The starting design was a nanobody set against a pentapeptide repeat-containing protein from Cohnella faecalis.

Target: MGTGKGMELTGCYFENVIFDNCSLEGAMFSESYFYNCSFRNVNLSGARFSGYFENILDFTDVQLHGSHISIYTDQDSYERLRQDRNFGNKIKFVRAKEKSDLEISRESYKKNALRRSNMEE

Starting nanobody: QVQLAETGGGLVQPGGARTLSCAASESIDSFELIGWYRQAPGKPRELVAEIDSDGDTWYGDSLKGRFTISRDNAANTVNLQMNNLAPEDTALYYCNALIEVRFFLRNYWGQGTQVTVSS

Modelled complex:
């Protein structure tokens, strides 16, 4: 197994997921939506995230060395991320959006995820 | 569908300079983020540099000071000026663009251009 190759997930929809005491080192979560998710004691070193983070419930003890975050969030989550000592001064591209716009995006990602699941089954 | 085409790769001597260019099939003014990643054999892909629609830039932690990203709106390209190149900079360099299409964020990647710094 080659070192440094992380998990690659694209177009995923995560709802109410707790990422706890795990390593996502080098992971790529491209074009994905995270709704009501928590990150606790997670190694995101070298990881790349792009997509939407809505209503982040917890972002504690997250390692971000060499990571890249390109996301849209709701305003409350934006403030939480900027105040986190492990994240705040390492923000790449993070922008707050109105909740009504996020809701439309969330439903679109959710619909896409369900459609793909039904096609596989 | 957005297409990205990288140019400027090749063989360069240590200490040399090189400019990579990424041409986009649509106006780069509409992109949320566009920039460069690189991947050396056996290593994960890493951020080199990127620039957003407001002109703000971000660089990989170990690359600041030697590399400069810029936009050329007239040519509709994003350029990476690389100075004082070392063998450690040998990698396949990819252009990446992040674009919000309606309510989805989409990533588009070029095919990559090889930069090889001879030892």
């Amino acid at each position: 197994m080659g070192t440094g190759k992380g998990m690659e997930l694209t177009g995923c929809y995560f709802e109410n997921v707790i990422f706890d005491n795990c390593s996502l080192e080098g992971a790529m979560f491209s074009e994905s939506y995270f709704y009501n998710c928590s990150f606790r004691n997670v190694n995101l070193s070298g990881a790349r995230f792009s997509g939407y983070f809505e209503n982040i419930l917890d972002f504690t003890d997250v390692q971000l060395h060499g990571s890249h975050i390109s996301i849209y969030t709701d305003q409350d989550s934006y403030e939480r991320l900027r105040q986190d000592r492990n994240f705040g001064n390492k923000i790449k591209f993070v922008r707050a959006k109105e909740k009504s716009d996020l809701e439309i995006s969330r439903e679109s990602y959710k619909k896409n995820a369900l459609r793909r699941s039904n096609m596989e089954e | 569908q957005v297409q990205l085409a990288e140019t400027g790769g090749g063989l360069v001597q240590p200490g040399g300079a090189r400019t990579l260019s990424c041409a986009a099939s649509e106006s780069i003014d509409s992109f949320e983020l566009i920039g460069w990643y690189r991947q050396a054999p056996g290593k994960p892909r890493e951020l080199v540099a990127e620039i957003d629609s407001d002109g703000d830039t971000w660089y990989g932690d170990s690359l600041k000071g030697r590399f400069t990203i810029s936009r050329d709106n007239a040519a509709n390209t994003v350029n990476l000026q690389m100075n004082n190149l070392a063998p450690e900079d040998t990698a396949l360099y990819y252009c990446n663009a992040l674009i919000e299409v309606r309510f989805f964020l989409r990533n588009y990647w070029g095919q990559g251009t090889q930069v090889t710094v001879s030892s």

Numbering runs sequentially along each chain, not by an antibody scheme. All structures and binding outcomes here were computed, and none was measured in an assay.

The binder's CDR3 reached a target helix bearing Ile104, Ser105, Ser108 and Tyr109, and crossed the neighbouring strands at Arg48, Ser50, Tyr52 and Tyr72. CDR1 and CDR2 lay around the target's Lys92, Phe93 and Arg95. Every substitution below is in the binder.

The first design combined E100L and N107D in CDR3. Glu100 had touched the target's Tyr52, Tyr72 and Lys97, while Asn107 hydrogen-bonded to its Glu31, Arg48 and Ser50. Predicted affinity was far higher, and this became the running best. Leu100 stayed against Tyr72, and Asp107 added a salt bridge to Arg48 and a hydrogen bond to Ser30. The new charge pairing plausibly helped, though neither substitution was tested alone.

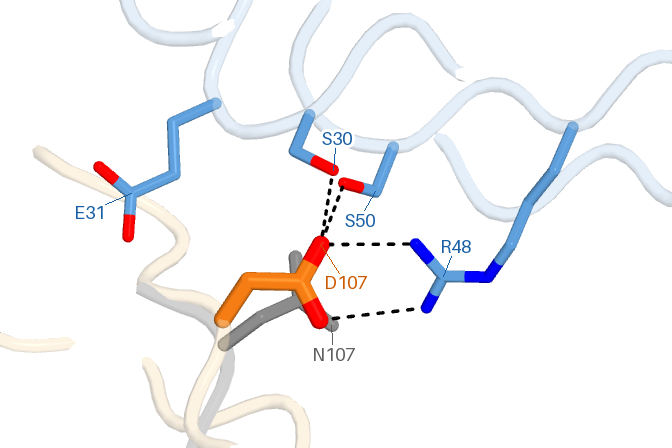
N107D, with the old side chain gray, the new one orange, and target Ser30, Glu31, Arg48 and Ser50 blue. Each close-up shows one of several predicted models, with close polar atoms joined by dashes; the description keeps to bonds found in a majority of the models.

D107E lengthened the aspartate held by the target's Ser30, Glu31, Arg48 and Ser50. It ranked worse. The pose shifted, and the glutamate paired with Arg48 and Lys92 but left the serines, suggesting that reach mattered as well as charge.

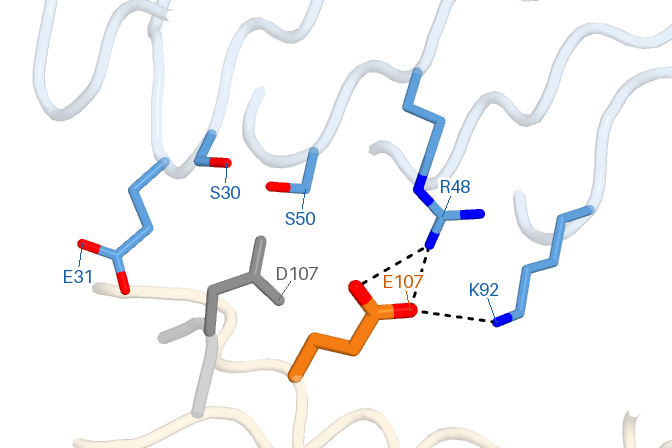
D107E with target Ser30, Glu31, Arg48, Ser50 and Lys92.

W58E replaced a CDR2 tryptophan lying against the target's Lys92. The result was a predicted loss. Glu58 still touched the lysine but formed no salt bridge, so it probably gave up a broad surface for little return.

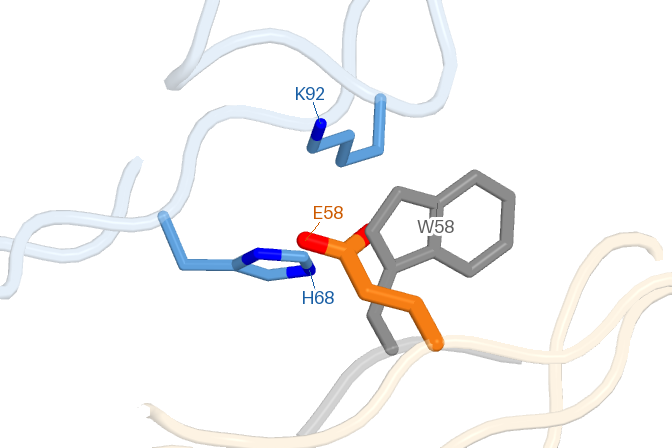
W58E beside target His68 and Lys92.

L100V shortened the leucine resting on the target's Tyr72. Predicted affinity was lower. Valine kept the contact, but its short, branched side chain may have covered the ring less well.

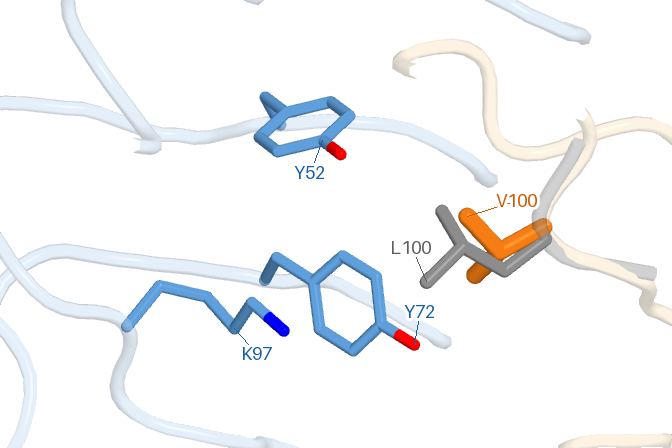
L100V with target Tyr52, Tyr72 and Lys97.

The next design carried E50R, L105R and D107P. Glu50 had hydrogen-bonded to the target's His68, Leu105 had nestled against Gly51 and Tyr72, and Asp107 had paired with Arg48. The set was predicted to be severely damaging, and no reliable complex emerged. Proline's inability to make that salt bridge was only one possible cause.

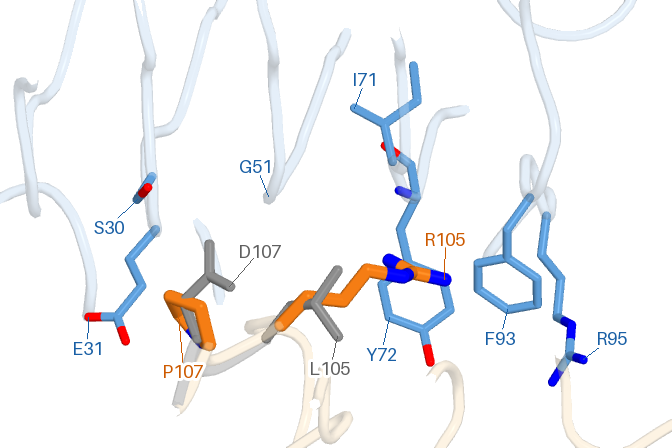
L105R and D107P, overlaid on the earlier pose, near target Ser30, Glu31, Gly51 and Tyr72.

L105H altered only the leucine against the target's Gly51 and Tyr72, whose backbone also bonded to Tyr109. It ranked far worse, with no dependable pose. A polar, rigid ring probably fitted poorly in this snug, nonpolar spot.

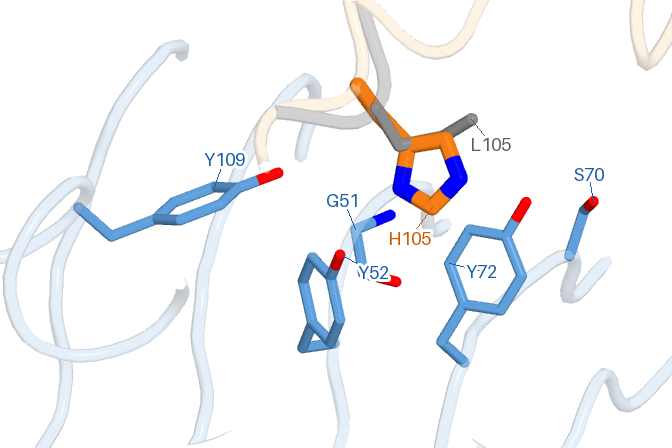
L105H with target Gly51, Tyr52, Tyr72 and Tyr109.

L100I and L105F exchanged both leucines on the target's Tyr72 for other hydrophobic residues. A large predicted loss followed, and the binder's placement became uncertain. Hydrophobicity alone was apparently insufficient, though either change of shape could have been responsible.

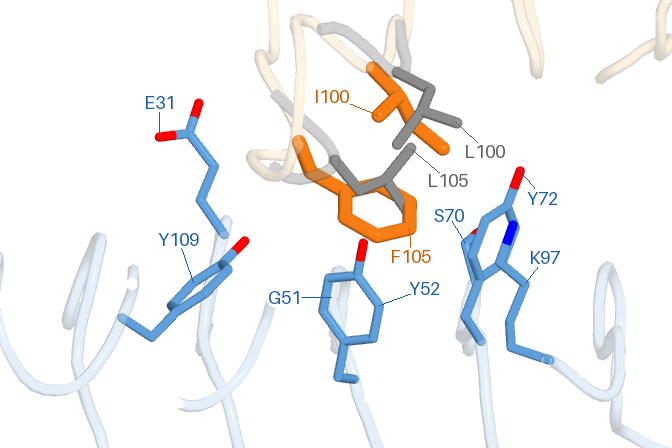
L100I and L105F around target Gly51, Tyr52 and Tyr72.

E50Y and L105Y put tyrosines in place of the glutamate on the target's His68 and the leucine on its Gly51 and Tyr72. The pair was predicted to be very harmful, leaving no trustworthy pose. This fitted a poor tolerance for rings at binder position 105, although Tyr50 may have contributed.

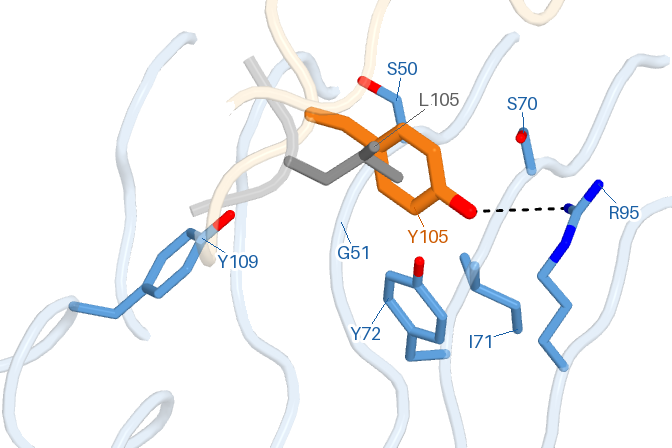
L105Y near target Gly51, Tyr72 and Tyr109.

L33M, N96H and L100I came together. Leu33 in CDR1 had touched the target's Lys92, Asn96 had hydrogen-bonded to Arg48, and Leu100 had met Tyr72. The design ranked far worse and could not be placed with confidence, so contacts offered no explanation.

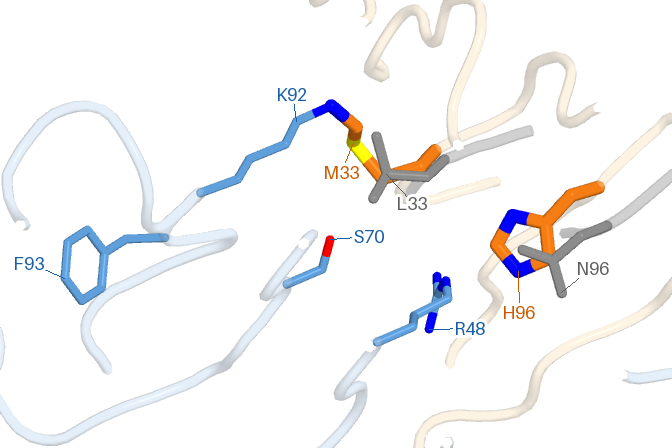
L33M and N96H with target Arg48, Ser70, Lys92 and Phe93.

F104L and R106E changed a phenylalanine lying along the target's Ser108, Tyr109 and Asn112, and an arginine salt-bridged to its Glu31. Predicted affinity was lower. Leu104 no longer reached Asn112, and Glu106 set like charge beside Glu31. Either could have accounted for the drop.

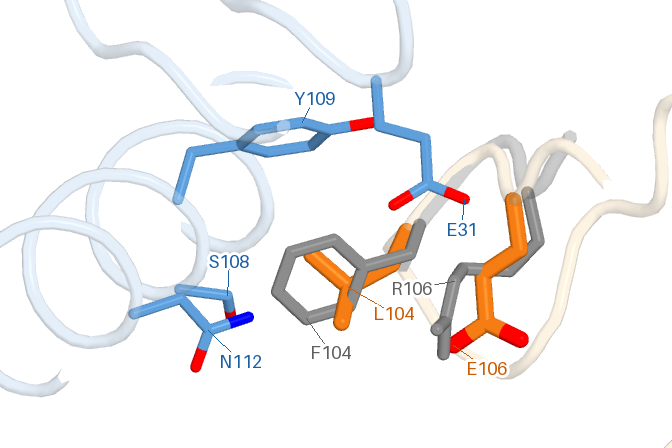
F104L and R106E with target Glu31, Ser108, Tyr109 and Asn112.

D107G removed the side chain that engaged the target's Ser30, Arg48 and Ser50. This alone was predicted to be highly damaging, and the pose was no longer well defined. The aspartate probably anchored CDR3, and glycine may also have loosened the loop.

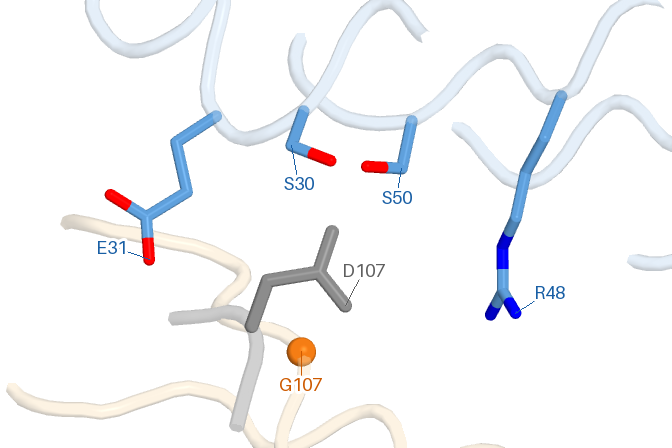
D107G with target Ser30, Glu31, Arg48 and Ser50.

F103L replaced a phenylalanine that leaned on the target's Ile104 and Ser105 while its backbone hydrogen-bonded to Tyr52 and Ser105. It brought a predicted gain and joined the running best. Leu103 kept the backbone bonds and settled against Asp101 and Ile104, while the binder's Phe104 picked up target Glu31. The smaller side chain perhaps let the loop sit better against the helix.

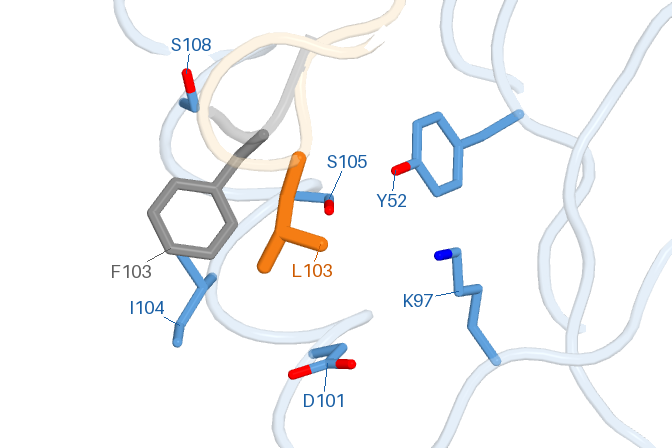
F103L with target Tyr52, Asp101, Ile104 and Ser105.

E50Q and L103I followed. Glu50 now had a salt bridge to the target's Lys92 as well as its bond to His68, and Leu103 lay on the helix. The design ranked far worse, without a credible pose. Lost charge or branching near the backbone at position 103 could each have been to blame.

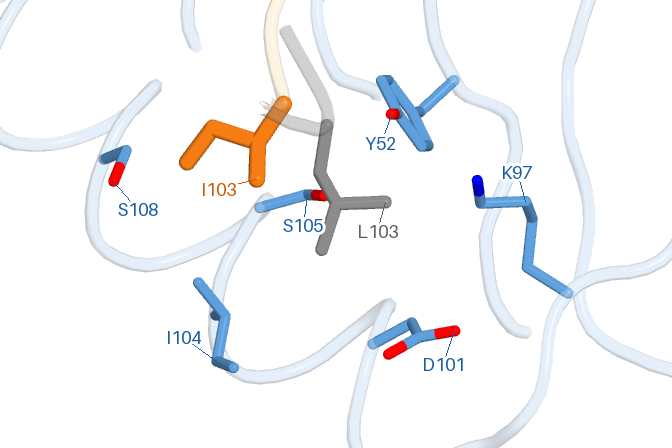
L103I near target Tyr52, Asp101, Ile104 and Ser105.

L103G stripped away the side chain touching the target's Asp101 and Ile104. Predicted affinity was far lower. The backbone bonds to Tyr52 and Ser105 survived, which suggested that they needed the support of side-chain packing.

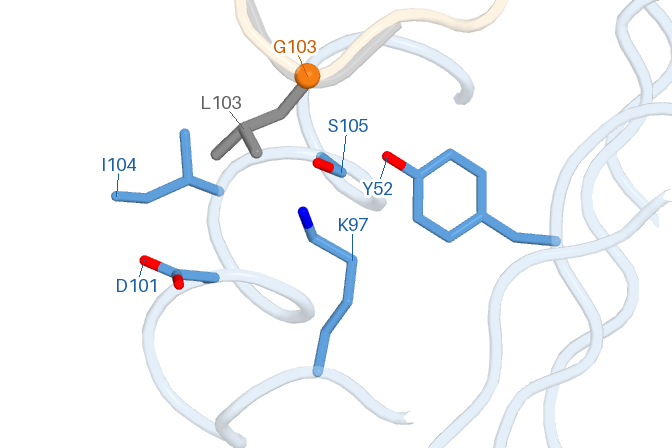
L103G with target Tyr52, Asp101, Ile104 and Ser105.

Another design joined D52E, L103V and D107R. Asp52 had touched the target's Phe93, Leu103 its helix, and Asp107 its Arg48. The predicted loss was large, and no convincing complex formed. Arg107 would have faced another arginine, a likely penalty, but its effect was not isolated.

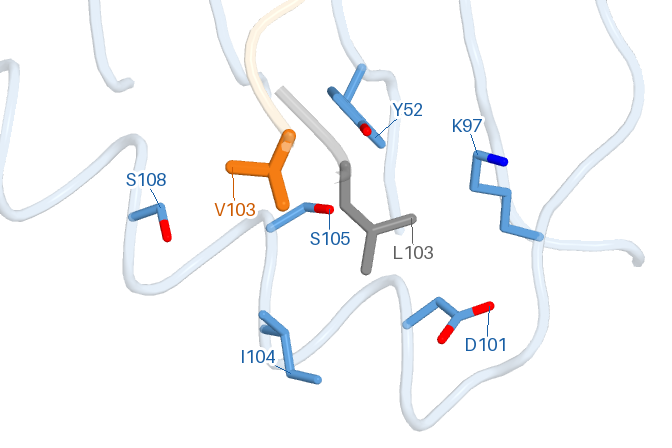
L103V near target Tyr52, Asp101, Ile104 and Ser105.

L33A trimmed the leucine that now rested on the target's Phe93. It was predicted to be very harmful. Alanine made no lasting contact, and the binder's Asp107 lost its bond to Ser30. Position 33 seemed to need enough length to reach the target.

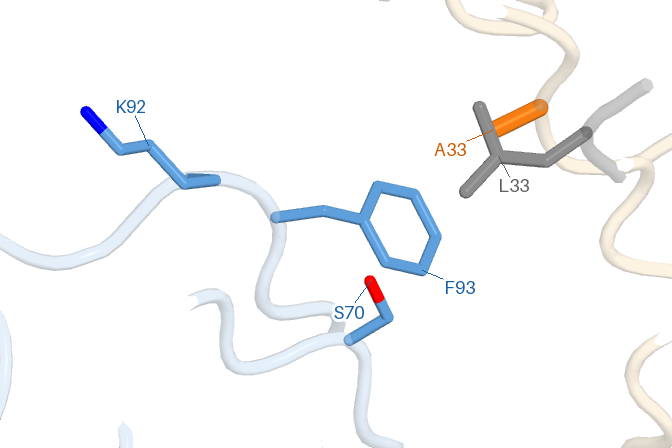
L33A with target Ser70, Lys92 and Phe93.

L103F and D107H restored phenylalanine in place of the leucine on the helix and replaced the aspartate paired with target Arg48. Together they ranked far worse. Phe103 still met the helix, and His107 held Glu31 and Ser50 but not Ser30 or Arg48. Since the earlier exchange at 103 had a smaller effect, losing the aspartate probably mattered too.

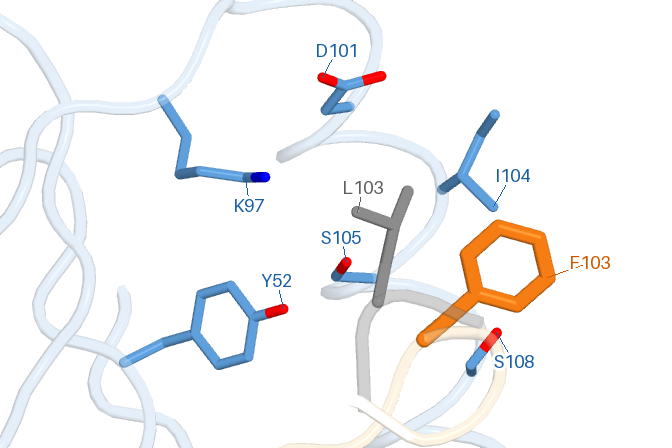
L103F with target Tyr52, Ile104, Ser105 and Ser108.

L33E, E50N and L100M changed the leucine on the target's Phe93, the glutamate on its His68 and Lys92, and the leucine on its Tyr72. The combination was predicted to be advantageous and became the running best. Glu33 formed a salt bridge to Lys92 and hydrogen bonds to His68 and Ser70, Asn50 kept the bond to His68, and Met100 stayed on Tyr72. The framework's Arg45 also gained target Glu8. Glu33 may have taken over the charge pairing from position 50, though no single substitution could be credited.

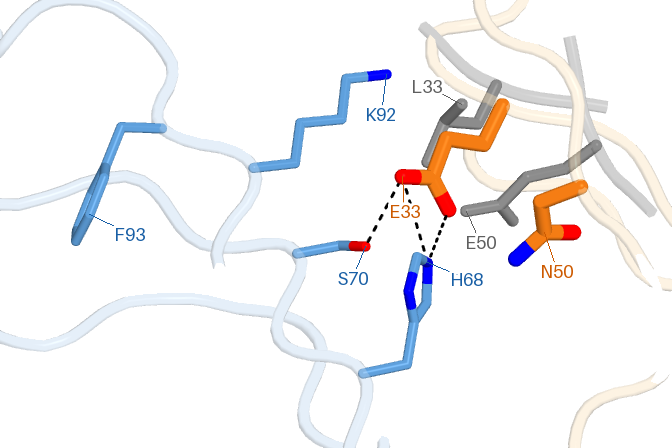
L33E and E50N with target His68, Ser70, Lys92 and Phe93.

That design was the best overall. It carried L33E, E50N, E100M, F103L and N107D, ranked far better than the start, and had a confidently modelled interface.

Final nanobody: QVQLAETGGGLVQPGGARTLSCAASESIDSFEEIGWYRQAPGKPRELVANIDSDGDTWYGDSLKGRFTISRDNAANTVNLQMNNLAPEDTALYYCNALIMVRLFLRDYWGQGTQVTVSS

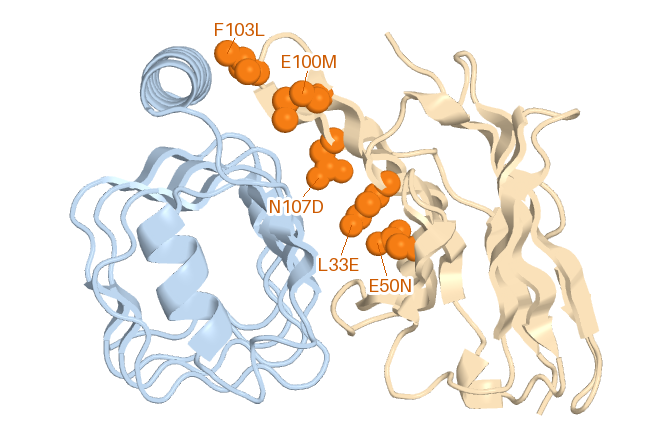
The final complex, with the target pale blue, the binder pale orange, and side chains differing from the start as orange spheres.

Against this target, the predictions favor a closely fitted CDR3. Position 107 wants aspartate, short and negative, for the target's Ser30, Arg48 and Ser50. Leucine suits 103 against the helix and 105 against target Gly51, and leucine or methionine suits 100 on target Tyr72. Binder Phe104 and Arg106 appear worth keeping as a pair. Around the target's His68 and Lys92, the predictions favor tryptophan at 58 and a side chain with reach at 33, best seen as glutamate alongside Asn50. They argue against glycine at 103 or 107, alanine at 33, valine at 100, histidine at 105, and glutamate at 58 or 107. Other rings at 105, and isoleucine at 100 or 103, are also suspect, but were tried only in combinations.